User: The target is a Mor transcription activator family protein from Rhodanobacteraceae.

Target sequence: MGKPATRIPELIRDWKEIAAEALVDAGMPQERAQEVALQVVRRLCEAYAGQQFYMPVWLSMRITERDRKIAAEVAAGRSPDAVAKAYSLHLTTIYAICRRVAAAELAERQQTLFADD

Starting antibody Fv, numbered sequentially along each chain (H: heavy, L: light, target residues unprefixed): VH: DVQLQESGPSLVKPSQTLSLTCSVTGDSVTSDYWSWIRKFPGNRLEYMGYVDPEGDTFYNPSLKSRISITRDTSKNQYYLDLNSVTTEDTATYYCANGALEYWGQGTLVTVSA VL: DIVLTQSPATLSVTPGNSVSLSCRASQSVEFFLHWYQQKSHESPRLLIKYTKFLESGIPSRFSGSGSGTDFTLSINSVETEDFGMYFCQQSLSSNRTFGGGTKLEIK

Modelled complex:
């Protein structure tokens, strides 16, 4: 289901319910599954408080060929500033592209490993 | 599957030109950036520069007056020339791709009278 | 030039213990900070790129963190094959620079 603008409290609640559902599917009683899922989500919030990160694999499928070319030029040695000027993009956009491509490449590698197994 | 191999003399006299070759297999010398890096005695690494797919170069400013990086697309090789060497240029020289993911084995070059 | 300062210069550890290696940049390199391992008589091996992304084939006991000017390589439960030199390297500038290295040795 597409929730284009989920507030953080609602997102955290959604995560708890997803975790609880997985625990019940694994055979845990409903009440215990709710308790454990809340503990899991609380620990995740404590570990990642205030951090930004991309959602996993689904978001990486939005990497364009332009994005891959930009990231490859920067990785190979061209400065982000020079690339930004060449593509008429802001410097912070170049940083975001490089980060997204690196994350997508790792995710693709992990996907391929699981698919082969 | 990219492999790089340095070759060249192991001994060069002061004031001469140090010339090294990197042979690239598994990729074309025109399809990536290709770098030279050196490691001095005492484990200090120095990035020397690159040649890009269009044949343009970047050189470390500390070496700019002495360094030349070129390539030969028919042999799939690229080269380092370092002019007017001194004993301070004694180092292990590495070739590598632009992202510094694939490195050659390294070749020790000693500059000594 | 962007100067990378690694500390400590030498770190002695008993296998099985965990360690952290520090890299401090003289100016912000954003997340363009990479970690390499070099064992005796070998070429440098890329471990982590862009601060935290493990390269293919690198064990999960390696991790990276930090941003801007302060970066850390962590090794959870050091194994005997982990001993050697560790270098950080920045790629924000075309004039890439390396840290002075940390030698990880057996205690």
């Amino acid at each position: 289901m597409g929730k284009p603008a989920t507030r953080i409290p609602e997102l955290i609640r959604d995560w708890k319910e997803i975790a609880a559902e997985a625990l019940v599917d694994a055979g845990m009683p409903q009440e215990r599954a709710q308790e454990v899922a809340l503990q899991v989500v609380r620990r995740l919030c404590e570990a990642y408080a205030g951090q930004q990160f991309y959602m996993p694999v689904w978001l990486s499928m939005r990497i364009t060929e332009r994005d891959r070319k930009i990231a490859a030029e920067v990785a190979a040695g061209r400065s982000p500033d020079a690339v930004a000027k060449a593509y008429s993009l802001h410097l912070t956009t170049i940083y975001a592209i490089c980060r997204r491509v690196a994350a997508a490449e790792l995710a693709e590698r992990q996907q391929t490993l699981f698919a082969d197994d | 599957d990219v492999q790089l191999q340095e070759s060249g003399p192991s001994l060069v006299k002061p004031s001469q030109t140090l010339s090294l070759t990197c042979s690239v297999t598994g990729d074309s010398v025109t399809s990536d950036y290709w770098s030279w890096i050196r490691k001095f005695p005492g484990n200090r690494l120095e990035y020397m520069g690159y040649v890009d797919p269009e044949g343009d170069t970047f050189y470390n400013p500390s070496l700019k007056s002495r360094i030349s990086i070129t390539r030969d697309t028919s042999k799939n090789q690229y080269y380092l020339d370092l002019n007017s060497v001194t004993t301070e240029d004694t180092a292990t020289y590495y070739c590598a791709n632009g992202a510094l993911e694939y490195w050659g084995q390294g070749t020790l070059v000693t500059v000594s009278a | 030039d962007i100067v990378l300062t690694q500390s400590p210069a030498t770190l002695s550890v008993t296998p099985g213990n965990s360690v952290s290696l520090s890299c401090r940049a003289s100016q912000s390199v954003e997340f363009f900070l990479h970690w390499y391992q070099q064992k005796s008589h070998e070429s440098p091996r890329l471990l982590i790129k862009y601060t935290k992304f493990l390269e293919s084939g690198i064990p999960s006991r390696f991790s990276g963190s930090g941003s801007g000017t302060d970066f850390t390589l962590s090794i959870n439960s050091v194994e005997t094959e982990d001993f050697g030199m560790y270098f950080c390297q920045q790629s924000l500038s075309s004039n890439r620079t390396f840290g002075g290295g940390t030698k990880l040795e057996i205690k």

All structures and binding effects here are predictions, not measurements.

What does L:Phe31Val/L:Leu54Lys do?

Reply: Predicted affinity is much lower. L:Phe31 in CDR-L1 lies against Tyr95, Cys98 and Arg99 on a target helix, and the backbone of L:Leu54 in CDR-L2 hydrogen-bonds to Arg109. The variant has no reliable pose. Valine may be too small to cover that patch, and lysine may repel Arg109.

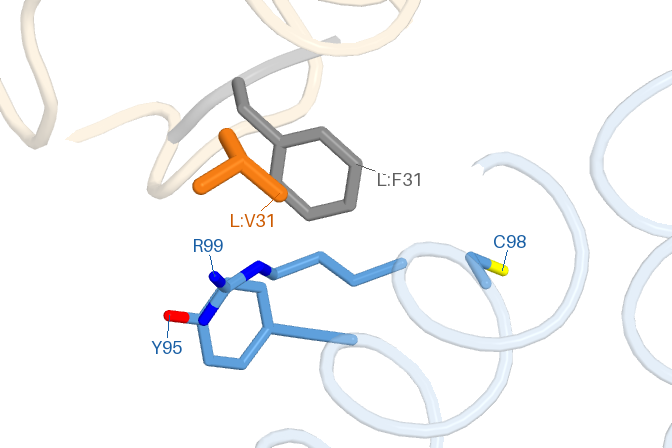
L:Phe31Val beside Tyr95, Cys98 and Arg99, with the old side chain gray, the new one orange and target residues blue. Dashes in these pictures mark polar contacts in a single prediction; the text goes by what most predictions agree on, which may be fewer bonds.

User: And H:Tyr33Phe/L:Tyr50Trp?

Reply: This variant outperforms the start in silico and becomes the best design so far. L:Tyr50 touches only Ala102, whereas tryptophan also reaches Ala71, Val74, Ala75 and Cys98, small side chains that plausibly welcome a broad ring. In CDR-H1, H:Phe33 keeps Ala76 and adds Arg78, which gains a salt bridge with H:Asp52. L:Ser94 loses its hydrogen bond to the Ser79 backbone.

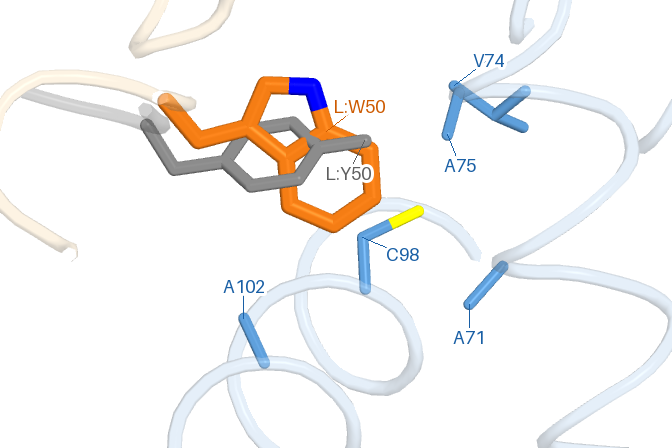
L:Tyr50Trp with Ala71, Val74, Ala75, Cys98 and Ala102.

User: What about L:Phe31Arg/L:Ser94Leu on top of that?

Reply: The modelled interaction gets far weaker, and its geometry is uncertain. Arginine would replace the L:Phe31 ring with a positive charge beside Arg99. In CDR-L3, leucine lacks the hydroxyl of L:Ser94, which hydrogen-bonds to the Gly77 backbone. Either could hurt.

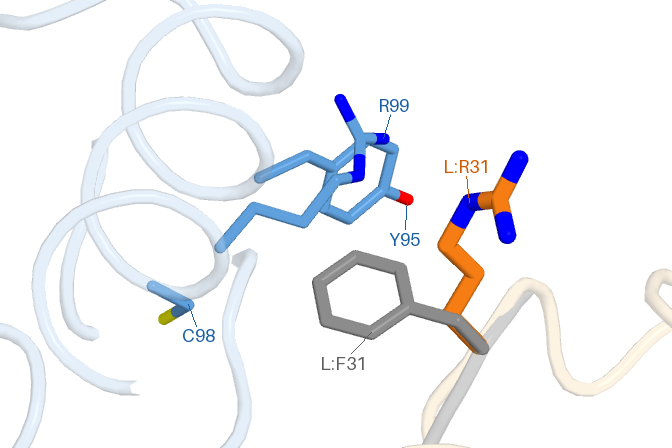
L:Phe31Arg, overlaid on the earlier pose, near Tyr95, Cys98 and Arg99.

User: How does L:Glu30Phe/L:Phe53Thr fare?

Reply: It is heavily disfavored by the calculation. L:Glu30 rests against Tyr95, and L:Phe53 covers Ala102 and Ala103. Threonine probably covers those alanines poorly, but with no dependable pose, the new contacts are unknown.

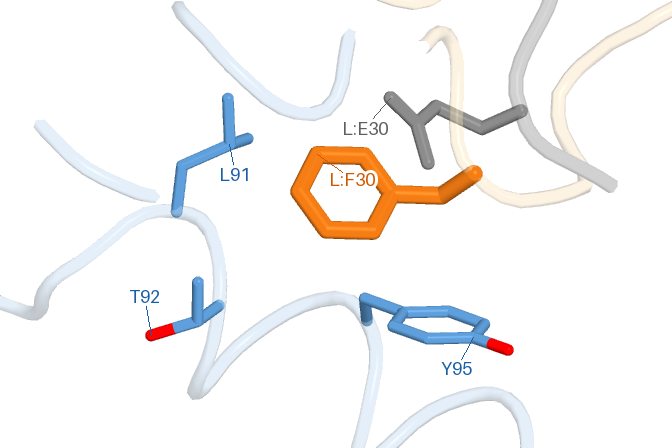
L:Glu30Phe near Leu91, Thr92 and Tyr95.

User: What happens with H:Asp52Arg/L:Glu30Pro/L:Phe31Val/L:Trp50Phe?

Reply: It is expected to be a much weaker binder and cannot be placed with confidence. In CDR-H2, the salt-bridge partner of Arg78 becomes a like charge. The rings at L:31 and L:50 give way to smaller groups, and proline constrains the backbone beside Tyr95. The blame cannot be divided.

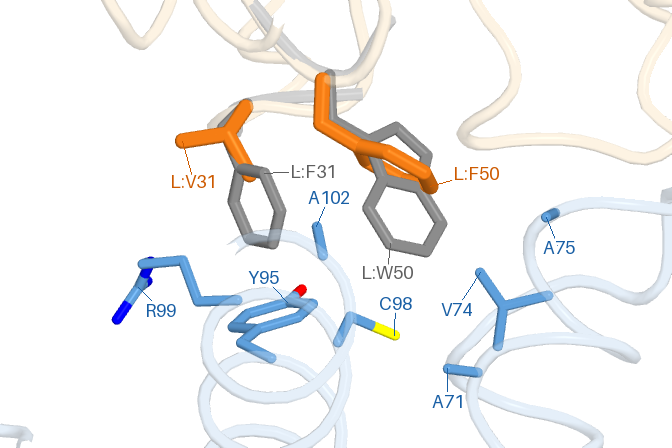
L:Trp50Phe and L:Phe31Val, overlaid on the earlier pose, with Val74, Tyr95, Cys98 and Ala102.

User: And H:Tyr50Met/L:Glu30Asp?

Reply: Predicted affinity is lower. Methionine meets Gly77, which H:Tyr50 only grazes, while L:Asp30 keeps Tyr95 and forms a salt bridge with Arg99. L:Leu92 also reaches Tyr95. However, L:Phe31 loses Tyr95, L:Trp50 loses Ala71 and L:Ser56 loses Arg109, which may outweigh those gains.

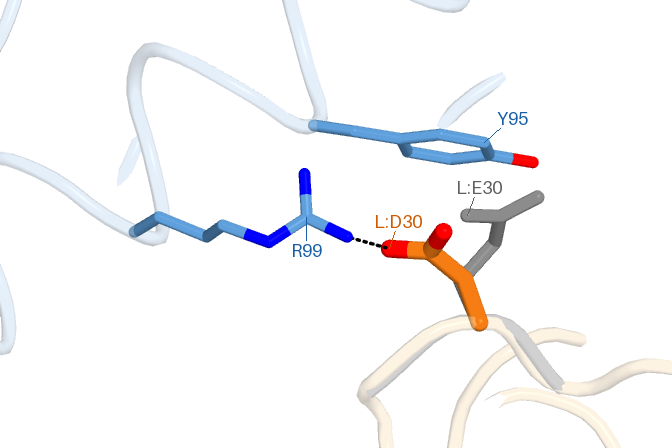
L:Glu30Asp with Tyr95 and Arg99, the old binder overlaid on the new pose.

User: What does H:Phe33Ser/L:Phe32Leu do?

Reply: It underperforms badly in silico, leaving no trustworthy pose. H:Phe33 contacts Ala76 and Arg78, and L:Phe32 sits among Val74, Pro80 and Tyr95. Both changes remove a ring, so lost nonpolar contact is a likely cause.

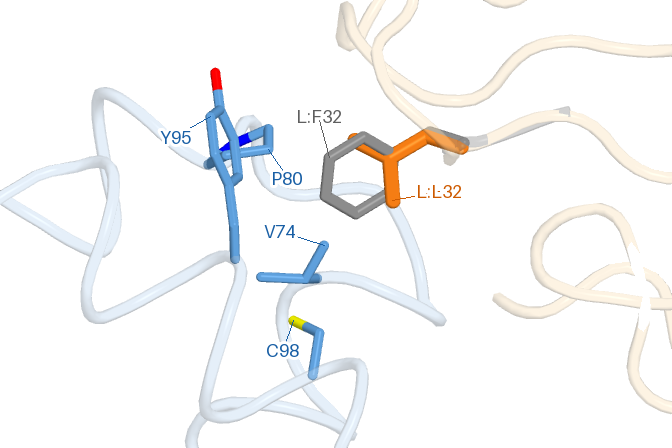
L:Phe32Leu, overlaid on the earlier pose, among Val74, Pro80, Tyr95 and Cys98.

User: How about H:Tyr50Leu/L:Phe31Gln/L:Phe53Ile/L:Leu92Trp?

Reply: The calculation strongly disfavors it and settles on no clear pose. H:Tyr50 has little contact to lose, but the rings over Tyr95 and Ala102 at L:31 and L:53 disappear. Tryptophan may also crowd Pro80, which L:Leu92 touches.

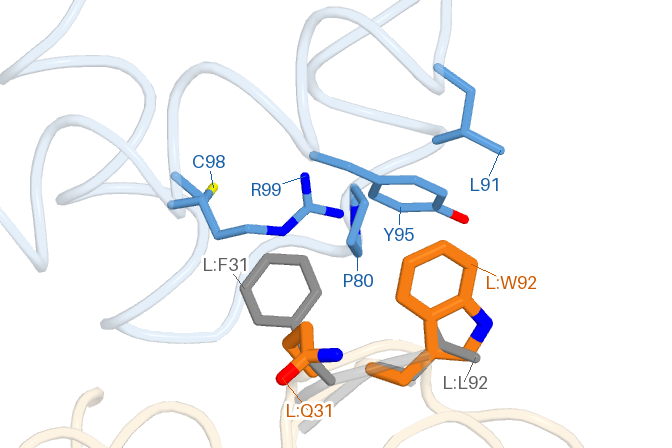
L:Leu92Trp and L:Phe31Gln, overlaid on the earlier pose, near Pro80, Tyr95, Cys98 and Arg99.

User: And L:Phe53Tyr/L:Leu92Met?

Reply: The modelled interaction gets stronger, making this the best design so far. L:Tyr53 covers Ala102 and Ala103 just as phenylalanine does, while L:Met92 trades leucine's contact with Pro80 for Tyr95. Flexible methionine often fits well against aromatic rings, though neither change can be credited alone.

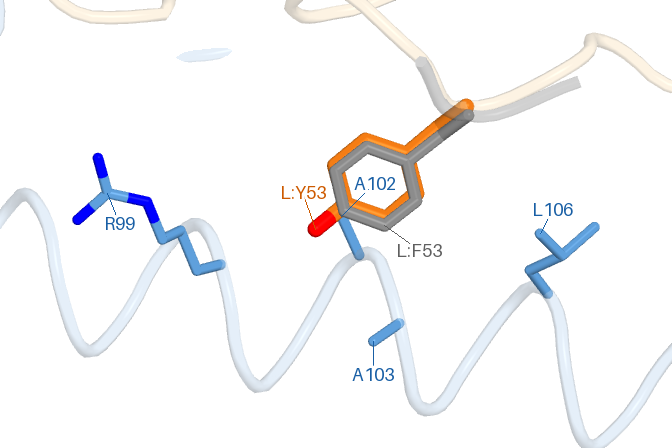
L:Phe53Tyr with Arg99, Ala102, Ala103 and Leu106.

User: What comes of H:Gly98Phe/L:Phe31Tyr/L:Met92Glu/L:Arg96Ser?

Reply: Predicted affinity drops sharply, and no pose is convincing. H:Gly98 in CDR-H3 and L:Arg96 both skim Ala75, Ala76 and Gly77, where phenylalanine may not fit and serine may not reach. Near Tyr95, L:31 gains a hydroxyl and L:92 a charge, which may suit that surface less.

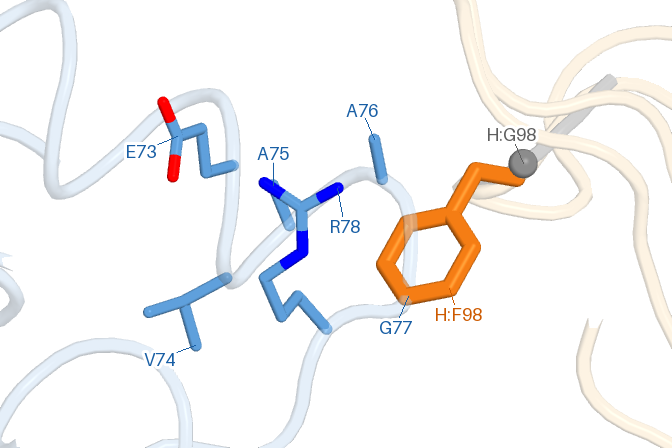
H:Gly98Phe, overlaid on the earlier pose, beside Ala75, Ala76 and Gly77.

User: What about H:Asp32Met/H:Asp52Glu/L:Tyr53Phe/L:Ser93Lys?

Reply: This is expected to be a far weaker binder. Yet H:Glu52 keeps the Arg78 salt bridge, L:Phe53 keeps Ala102 and Ala103, and L:93 still brushes Ser79. Only a faint touch between H:32 and Ala76 goes, so the contacts do not explain the drop.

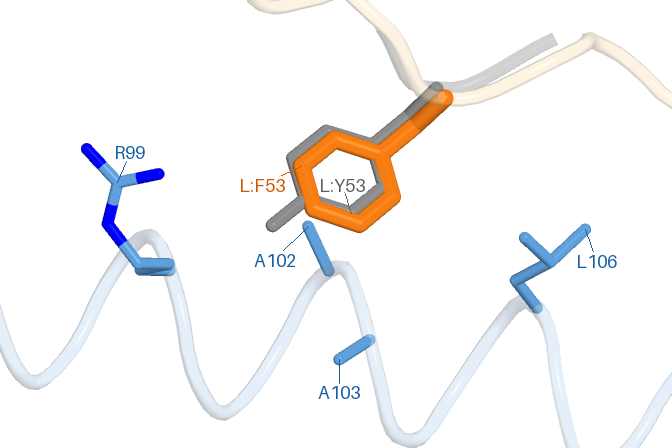
L:Tyr53Phe with Arg99, Ala102, Ala103 and Leu106.

User: And L:Trp50Tyr/L:Arg96Lys?

Reply: The modelled interaction gets much weaker. Tyrosine keeps Ala102 but gives up Ala71, Val74, Ala75 and Cys98, probably the main cost. L:Lys96, like arginine, only skims Ala76 and Gly77. A salt bridge between framework L:Lys49 and Glu105 appears without compensating.

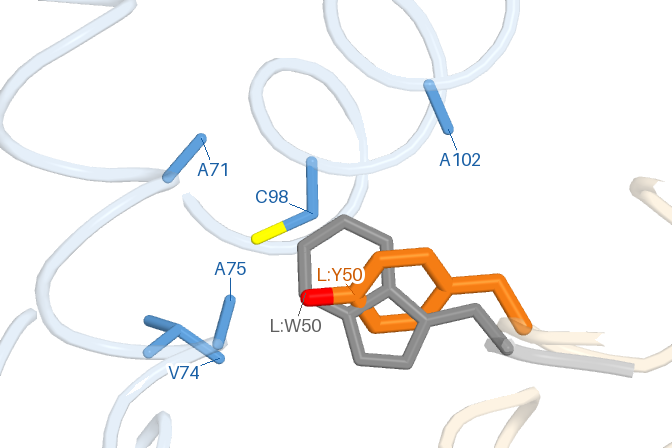
L:Trp50Tyr with Ala71, Val74, Ala75, Cys98 and Ala102.

User: How does L:Tyr53Asn/L:Leu54Gln compare?

Reply: It underperforms the best design so far in silico. Asparagine swaps the ring's cover of Ala102 and Ala103 for a hydrogen bond to the Ala102 backbone, and L:54 loses its backbone bond to Arg109. H:Phe33 gains Gly77, but L:Trp50 loses Ala71 and Val74, and L:Phe31 loses Tyr95. This suggests that CDR-L2 helps seat the neighboring rings.

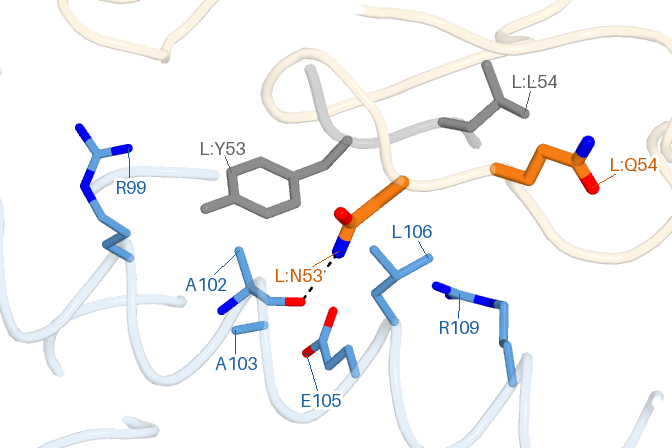
L:Tyr53Asn and L:Leu54Gln near Ala102, Ala103, Leu106 and Arg109.

User: What does L:Phe32Arg/L:Arg96Lys do?

Reply: Predicted affinity is far lower, with the pose unresolved. L:Arg96 makes only light contact, but L:Phe32 nestles among Val74, Pro80, Tyr95 and Cys98. Burying a charge in that largely nonpolar site is probably costly.

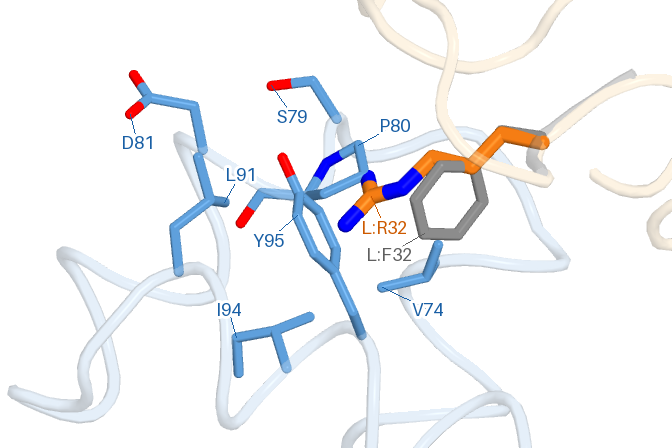
L:Phe32Arg, overlaid on the earlier pose, near Val74, Pro80 and Tyr95.

User: And H:Asp52Gln/L:Tyr53Lys?

Reply: It is strongly disfavored by the calculation and has no credible pose. Neutral glutamine cannot keep the salt bridge to Arg78. Lysine replaces the ring over Ala102 and Ala103 with a positive charge on a helix that carries Arg99 and Arg109. Both could contribute.

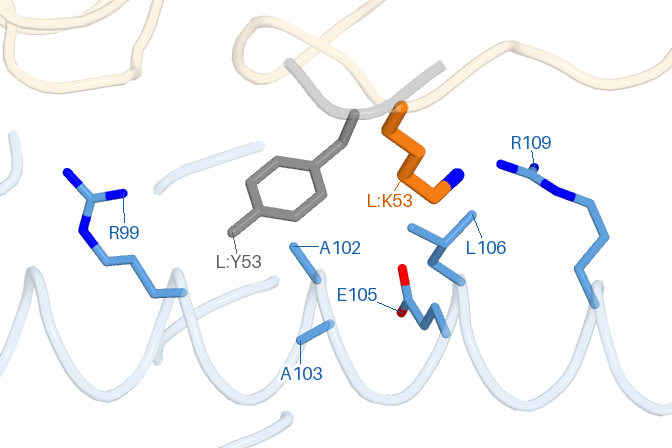
L:Tyr53Lys near Arg99, Ala102, Ala103 and Arg109.

User: What about H:Phe33Tyr/L:Trp50Tyr?

Reply: Restoring these starting residues is expected to give a weaker binder. L:Tyr50 again reaches only Ala102, H:Tyr33 keeps Ala76 but loses Arg78, and the H:Asp52 salt bridge goes as that of L:Lys49 with Glu105 returns. This supports the earlier pair of changes without separating them.

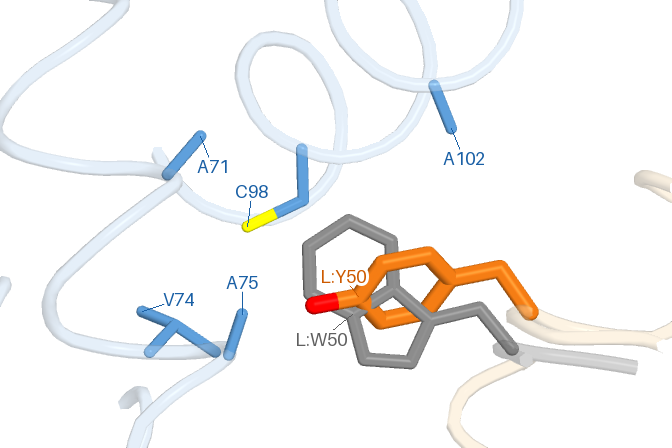
L:Trp50Tyr beside Ala71, Val74, Ala75, Cys98 and Ala102.

User: And H:Ala99Gly/L:Ser94Asp/L:Asn95Leu/L:Arg96Lys?

Reply: Predicted affinity is higher, so this becomes the best design so far. Where serine only brushes Ser79, L:Asp94 hydrogen-bonds to its side chain and backbone. L:Lys96 now lies against Gly77 and bonds to its backbone. H:99 still skims Ala75 and Ala76, L:95 makes no lasting contact, L:Tyr53 gains Leu106 and L:Ser56 loses Arg109. The new hydrogen bonds plausibly drive the gain, though L:Lys96 also appears in variants that fare poorly, so context seems to matter.

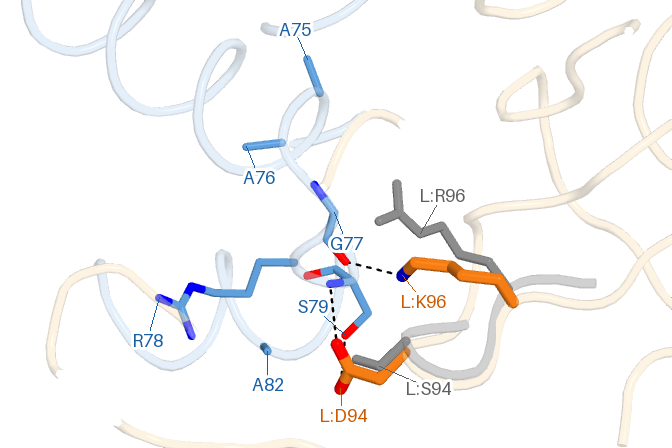
L:Ser94Asp and L:Arg96Lys with Gly77, Arg78 and Ser79.

User: Which design is best overall?

Reply: That last variant, which carries H:Tyr33Phe/H:Ala99Gly/L:Tyr50Trp/L:Phe53Tyr/L:Leu92Met/L:Ser94Asp/L:Asn95Leu/L:Arg96Lys. It is expected to be a far stronger binder than the start, with moderate confidence in the modelled interface.

Its sequence: VH: DVQLQESGPSLVKPSQTLSLTCSVTGDSVTSDFWSWIRKFPGNRLEYMGYVDPEGDTFYNPSLKSRISITRDTSKNQYYLDLNSVTTEDTATYYCANGGLEYWGQGTLVTVSA VL: DIVLTQSPATLSVTPGNSVSLSCRASQSVEFFLHWYQQKSHESPRLLIKWTKYLESGIPSRFSGSGSGTDFTLSINSVETEDFGMYFCQQSMSDLKTFGGGTKLEIK

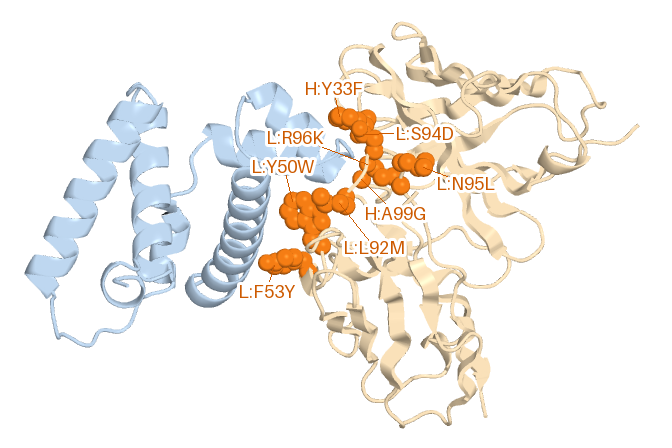
The final complex, with the target pale blue, the binder pale orange and side chains that differ from the start as orange spheres.

User: What does this target want from a binder?

Reply: The predictions favor aromatic rings across its helices: tryptophan at L:50 spanning Ala71, Val74, Ala75, Cys98 and Ala102, phenylalanines at L:31 and L:32 around Tyr95 and Cys98, and tyrosine at L:53 over Ala102 and Leu106. L:Met92 and L:Glu30 also meet Tyr95, the glutamate pairing with Arg99.

At the loop from Gly77 to Ser79, they favor polar partners: H:Asp52 for Arg78, with H:Phe33 alongside, L:Asp94 for Ser79 and L:Lys96 for the Gly77 backbone.

They disfavor variants that shrink or replace the central rings, put positive charge near the target's arginines, or gain a polar contact at the expense of nonpolar ones. Since every variant combines changes, these preferences for individual positions remain inferences.